# Reading the binding surface of DinB

A tryptophan near the start of the target chain sits on a short helical stretch, with an aspartate and a valine close by. It marks the site on DNA damage-inducible protein DinB from Bacteroidota where a 70-residue minibinder is modelled. All structures and outcomes here are computed, and none has been checked by experiment.

Target sequence: MKSIAKPLPGQHPDWAHVYIERLPDDGQVLAHLTQGMADLMELVGSLTEEQLHYRYAPGKWSIKETLVHVMDVERVFTFRGLTAARQDTTPLPGFDHNAYVPASRADLRKGADLLAEYRALRSATLLFFGGLDDTALNFVGEAKDQPCTARAMIYMITGHEHHHLGILRERYLPALAAADGHVGAG

Starting binder: MTVEELLRELQREFGFSEKQIQFFVDRYKQAPPEKRKKALRQVAEAVSWNANSGEDLDTELYKELKKLAA

Each round makes substitutions in the parent sequence, meaning the best binder so far, and is compared with it. Target residues are labelled as such; all others are the binder's.

## Round 1

What follows from Phe23 to Leu, Ser48 to Arg and Asp56 to Glu?

Prediction: The variant scores below the parent sequence. Leu23 only grazes target His17, where the phenyl ring rested. Arg48 trades a backbone hydrogen bond with target Asn98 for bonds to target Phe95 and His97, but brings positive charge near target Lys144. Glu56 keeps the salt bridge to target Lys60. Weaker packing or charge repulsion could be responsible.

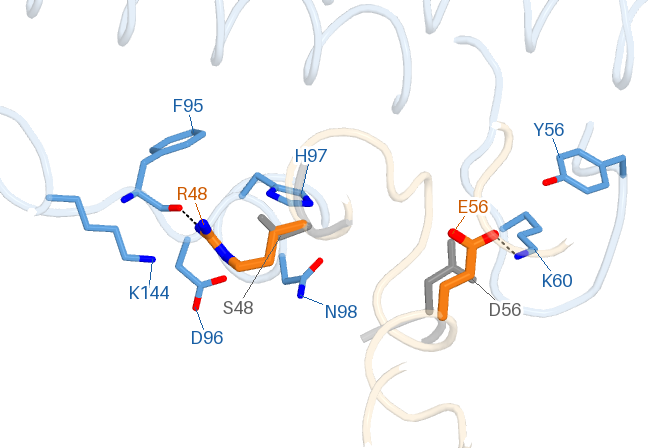
Ser48 to Arg and Asp56 to Glu near target Lys60, Phe95, His97 and Lys144, with old side chains gray, new ones orange and target residues blue. Each close-up shows one of several predicted models, with close polar atoms joined by dashes; the text follows the consensus of the predictions, so the two can differ.

## Round 2

How do Phe24 to Ser, Ala46 to Val and Ala51 to Gly fare?

Prediction: Predicted affinity falls sharply. Small, polar Ser24 gives up the ring's contact with target Trp15 and Val18. Val46 presses against that pair, which alanine hardly reached, while position 51 stays marginal. Lost hydrophobic cover and crowding are both plausible causes.

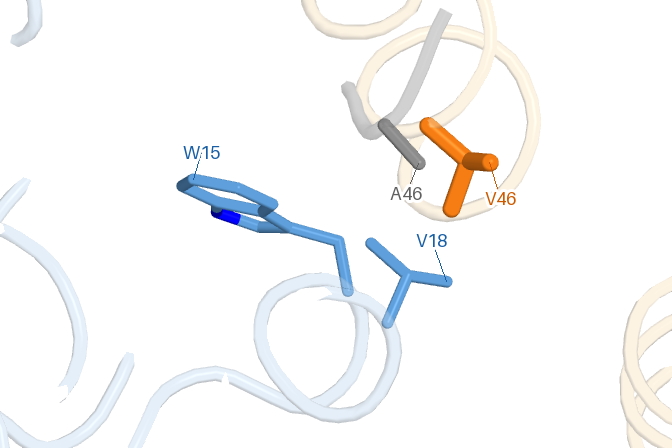
Ala46 to Val beside target Trp15 and Val18.

## Round 3

What happens in helix 3 with Glu45 to Val, Ala46 to Ile and Trp49 to Lys?

Prediction: The design is far inferior by the score, and cannot be placed reliably on the target. In the parent sequence, Glu45 pairs with target Lys144, and Trp49 nestles among target Trp15, Tyr19, Val73, Phe77, Phe95, His97 and His160. A charged lysine probably suits this largely aromatic pocket poorly.

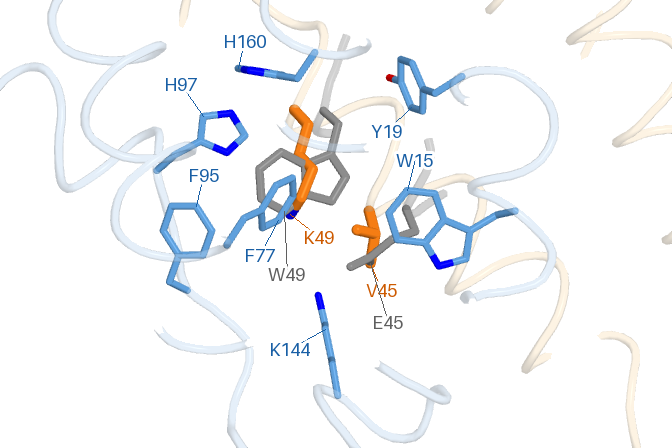
Trp49 to Lys and Glu45 to Val with target Trp15, Phe77, Phe95 and Lys144.

## Round 4

What does Gly54 to Pro do in the loop after helix 3?

Prediction: It is predicted to destabilize the complex. Proline lies against target Trp61, which glycine only brushed, so the contacts do not explain the loss.

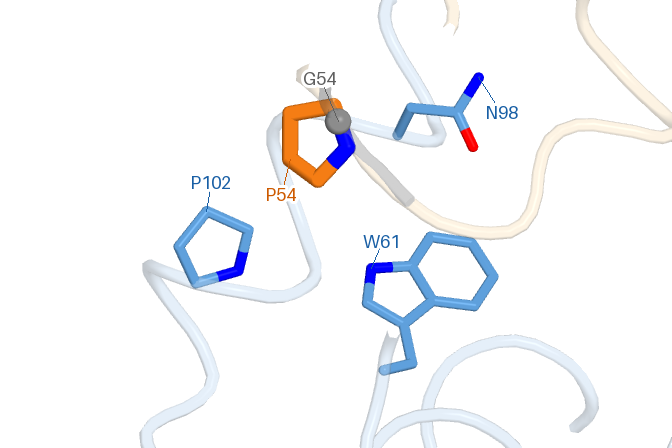
Gly54 to Pro near target Trp61 and Asn98.

## Round 5

What about Ser48 to Leu, Trp49 to Ser and Ser53 to Ile?

Prediction: The variant scores far below the parent sequence, with no trustworthy binding arrangement. The original serines meet target Asn98 and Lys60. Ser49 is much too small to fill the tryptophan's pocket, a likely but unisolated cause.

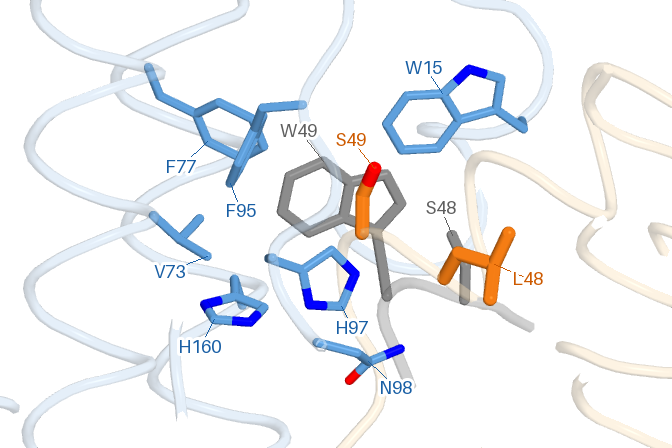
Trp49 to Ser and Ser48 to Leu with target Trp15, Phe77, His97 and Asn98.

## Round 6

How does Phe24 to Leu in helix 2 compare?

Prediction: Predicted affinity rises, and Leu24 is carried forward. Leucine touches target Trp15 and Val18 more lightly than phenylalanine does, yet Ala46 now settles against target Val18 and Arg27 against target Asp14. A smaller side chain that stays hydrophobic may let its neighbors seat better.

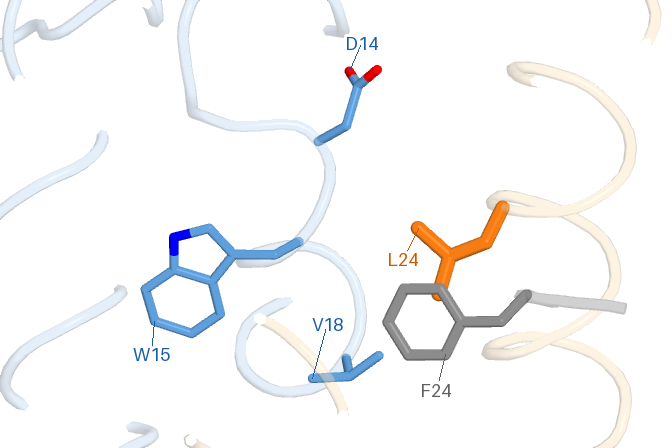
Phe24 to Leu beside target Asp14, Trp15 and Val18.

## Round 7

What comes of Asn50 to Val, Gly54 to Pro and Asp56 to Glu?

Prediction: The combination is superior by the score and becomes the parent sequence. The backbone of Val50 hydrogen-bonds to target His163, replacing a bond from Ala51. Pro54 meets target Asn98, and the longer Glu56 forms a salt bridge with target Lys60, which Asp56 scarcely reaches in the outgoing parent. Proline alone scores lower in round 4, so it may depend on context or simply ride along.

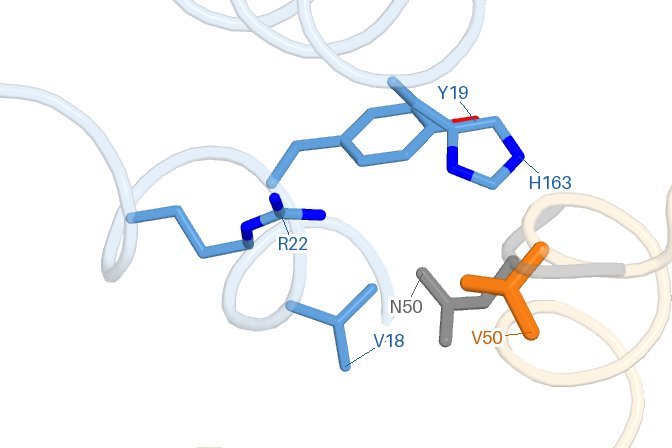
Asn50 to Val near target Tyr19, Arg22 and His163.

## Round 8

Where do Gln20 to Tyr, Gln42 to Ala and Ala51 to Glu lead?

Prediction: They are predicted to destabilize the complex strongly. Tyr20 still touches target Val18 but loses the hydrogen bond to its backbone, and Ala42 cannot bond to the backbone of target Asp14 and Trp15. Glu51 stays peripheral. The two glutamine amides probably help align the binder.

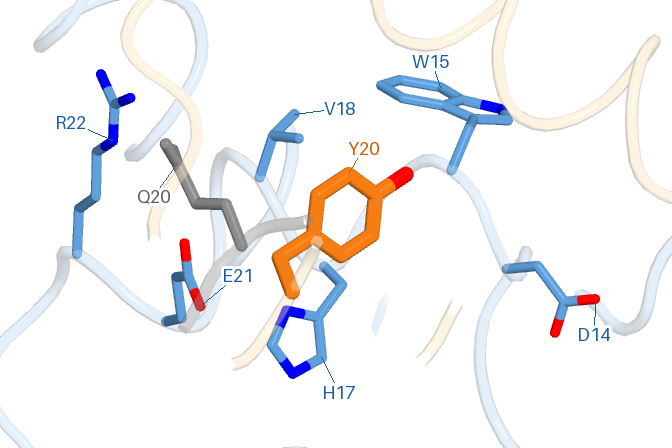
Gln20 to Tyr near target His17, Val18 and Arg22.

## Round 9

What is the effect of Arg27 to His, Glu45 to Asp and Trp49 to Val?

Prediction: Predicted affinity drops steeply, and the binder's placement is uncertain. Shorter side chains replace those bridging to target Asp14 and Lys144, while valine probably leaves much of the aromatic pocket empty. Their shares of the loss cannot be separated.

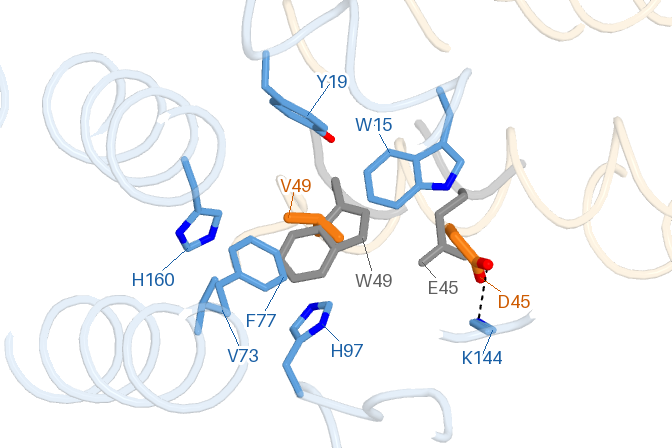
Trp49 to Val and Glu45 to Asp with target Trp15, Tyr19, Phe77 and Lys144.

## Round 10

How does Phe23 to Lys in helix 2 fare alone?

Prediction: It scores far below the parent sequence. Phenylalanine covers target Asp14 and His17, whereas lysine keeps only the histidine and makes no salt bridge with the aspartate. A broad nonpolar face seems more useful here than a charge.

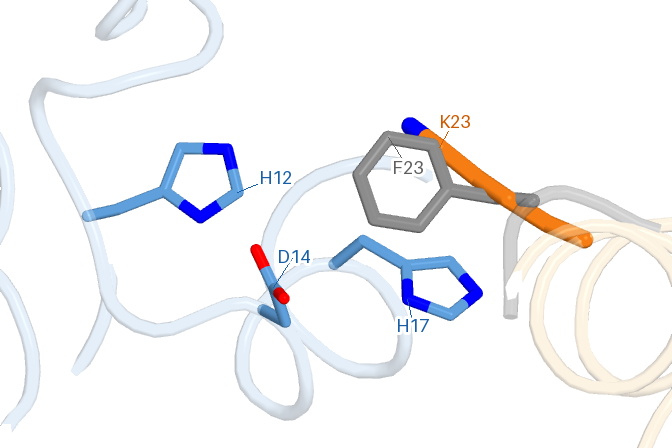
Phe23 to Lys beside target Asp14 and His17.

## Round 11

What results from Arg27 to Leu, Ala46 to Met and Asn52 to Tyr?

Prediction: The variant is markedly inferior by the score. Leu27 still touches target Asp14 but cannot pair with its charge. Met46 adds bulk against target Trp15 and Val18. Tyr52 reaches target Arg171 but forfeits the hydrogen bond to target Tyr56. Any of these could contribute.

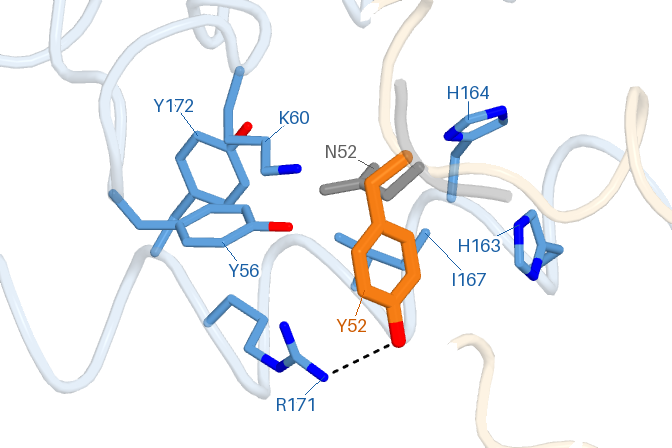
Asn52 to Tyr among target Tyr56, Ile167 and Arg171.

## Round 12

What do Phe23 to His, Arg27 to Glu and Glu55 to Phe bring?

Prediction: A large fall in predicted affinity. His23 retains target His17 but loses target Asp14. Glu27, now charged like that aspartate and presumably repelled, has no stable partner. Phe55 stays by target Gly59 but drops the salt bridge to target Lys60.

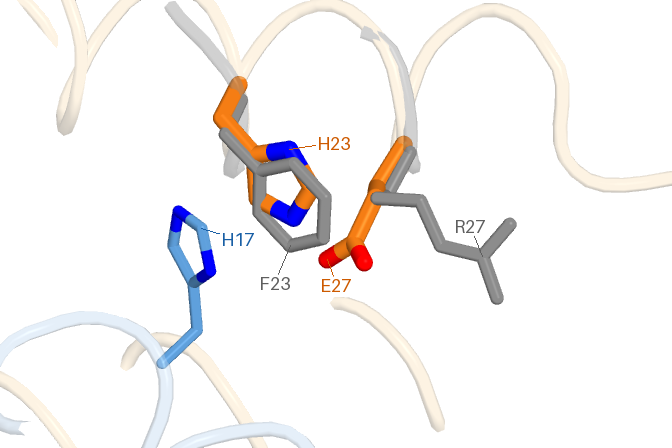
Phe23 to His and Arg27 to Glu near target His17, with the old binder overlaid on the new pose.

## Round 13

How do Phe16 to Trp, Lys19 to Leu and Pro54 to Ser compare?

Prediction: Together they score far lower than the parent sequence. Position 16 loses its hold on target Val18, position 19 leaves target His17 and Glu21, and Ser54 only skims target Asn98. The loss may be spread across all three.

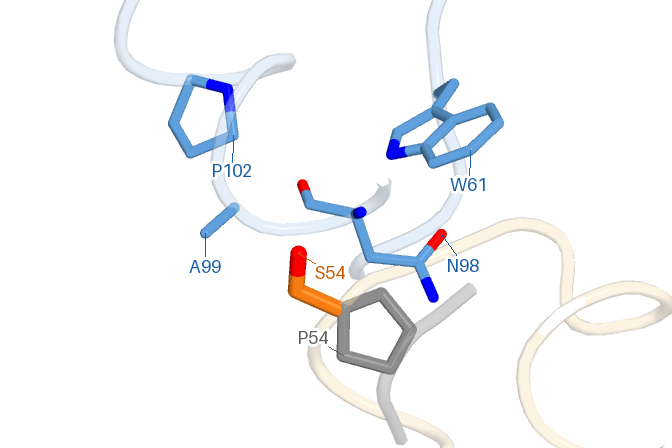
Pro54 to Ser near target Trp61 and Asn98.

## Round 14

What does Ser17 to Thr do in the loop before helix 2?

Prediction: The score is essentially unchanged, and the parent sequence stays. Both small hydroxyl side chains make only glancing contact with target Glu21, so the extra methyl group probably has little to act on.

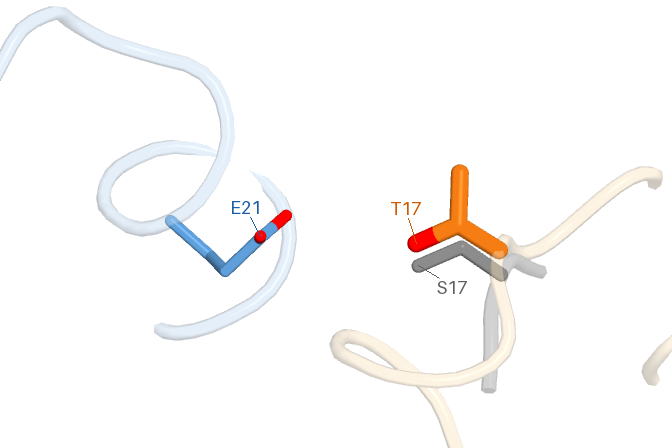
Ser17 to Thr beside target Glu21.

## Round 15

What follows from Leu10 to Ile, Ser48 to Asp and Glu55 to Val?

Prediction: They are predicted to stabilize the complex, and all are kept. Asp48 hydrogen-bonds to target His97 and Asn98, where serine only brushed the histidine. Val55 exchanges the salt bridge with target Lys60 for nonpolar contact. Position 10, in helix 1, remains away from the target. The new bonds may help, though no substitution is tested alone.

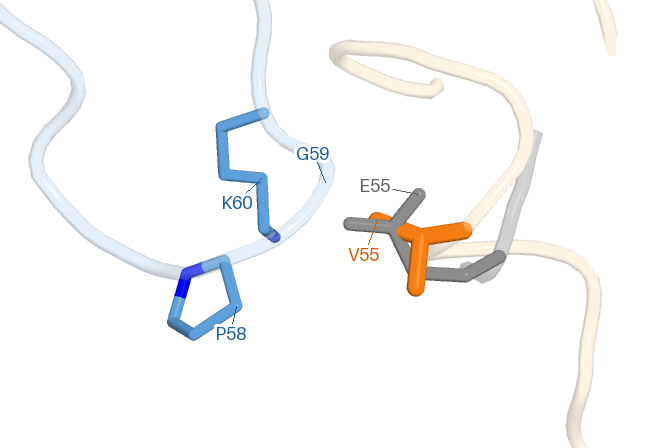
Glu55 to Val beside target Gly59 and Lys60.

## Round 16

How does Ala46 to Leu in helix 3 fare?

Prediction: Predicted affinity falls a long way. Leucine meets target Trp15 and Val18 just as alanine does, but neighboring Glu45 loses its hydrogen bonds to target Trp15 and Gln146. The extra bulk probably disturbs a snug fit, consistent with the losses in variants carrying Val, Ile or Met here.

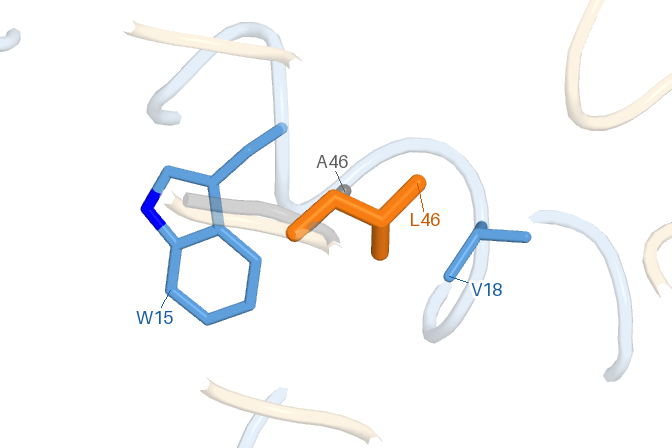
Ala46 to Leu against target Trp15 and Val18.

## What the target wants

The best design comes from round 15 and scores far above the start, with a confidently modelled interface. It carries Ile10, Leu24, Asp48, Val50, Pro54, Val55 and Glu56.

Final binder: MTVEELLREIQREFGFSEKQIQFLVDRYKQAPPEKRKKALRQVAEAVDWVANSPVELDTELYKELKKLAA

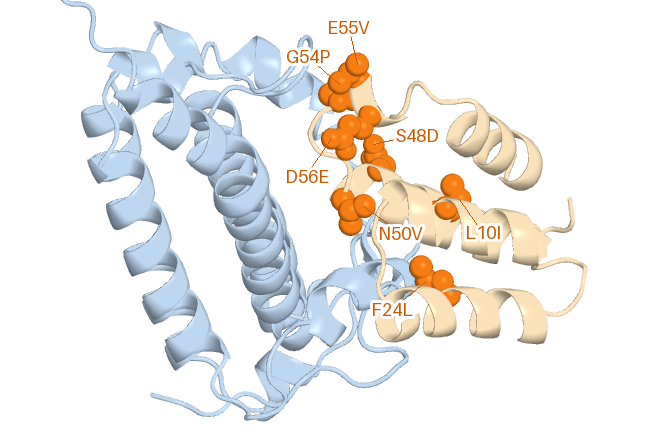
The final complex, with the target pale blue, the binder pale orange and side chains that differ from the start as orange spheres.

The predictions favor a large aromatic at position 49, filling the pocket beside target Trp15. Every variant lacking Trp49 loses a reliable pose, although each carries other substitutions too. Nearby, they favor a small Ala46, leucine over phenylalanine at 24, and Phe23 across target Asp14 and His17.

Around this core, the favored design matches polar groups to partners: Gln20 and Gln42 to the target backbone, Arg27 to target Asp14, Glu45 to target Lys144, Asp48 to target His97 and Asn98, Asn52 to target Tyr56, and Glu56 to target Lys60 and Arg171. Support for these comes only from combined substitutions.

The predictions argue most directly against bulk at 46 and lysine at 23, and more tentatively against shrinking Trp49 or placing like charges together. Added contact alone does not guarantee a rise in predicted affinity.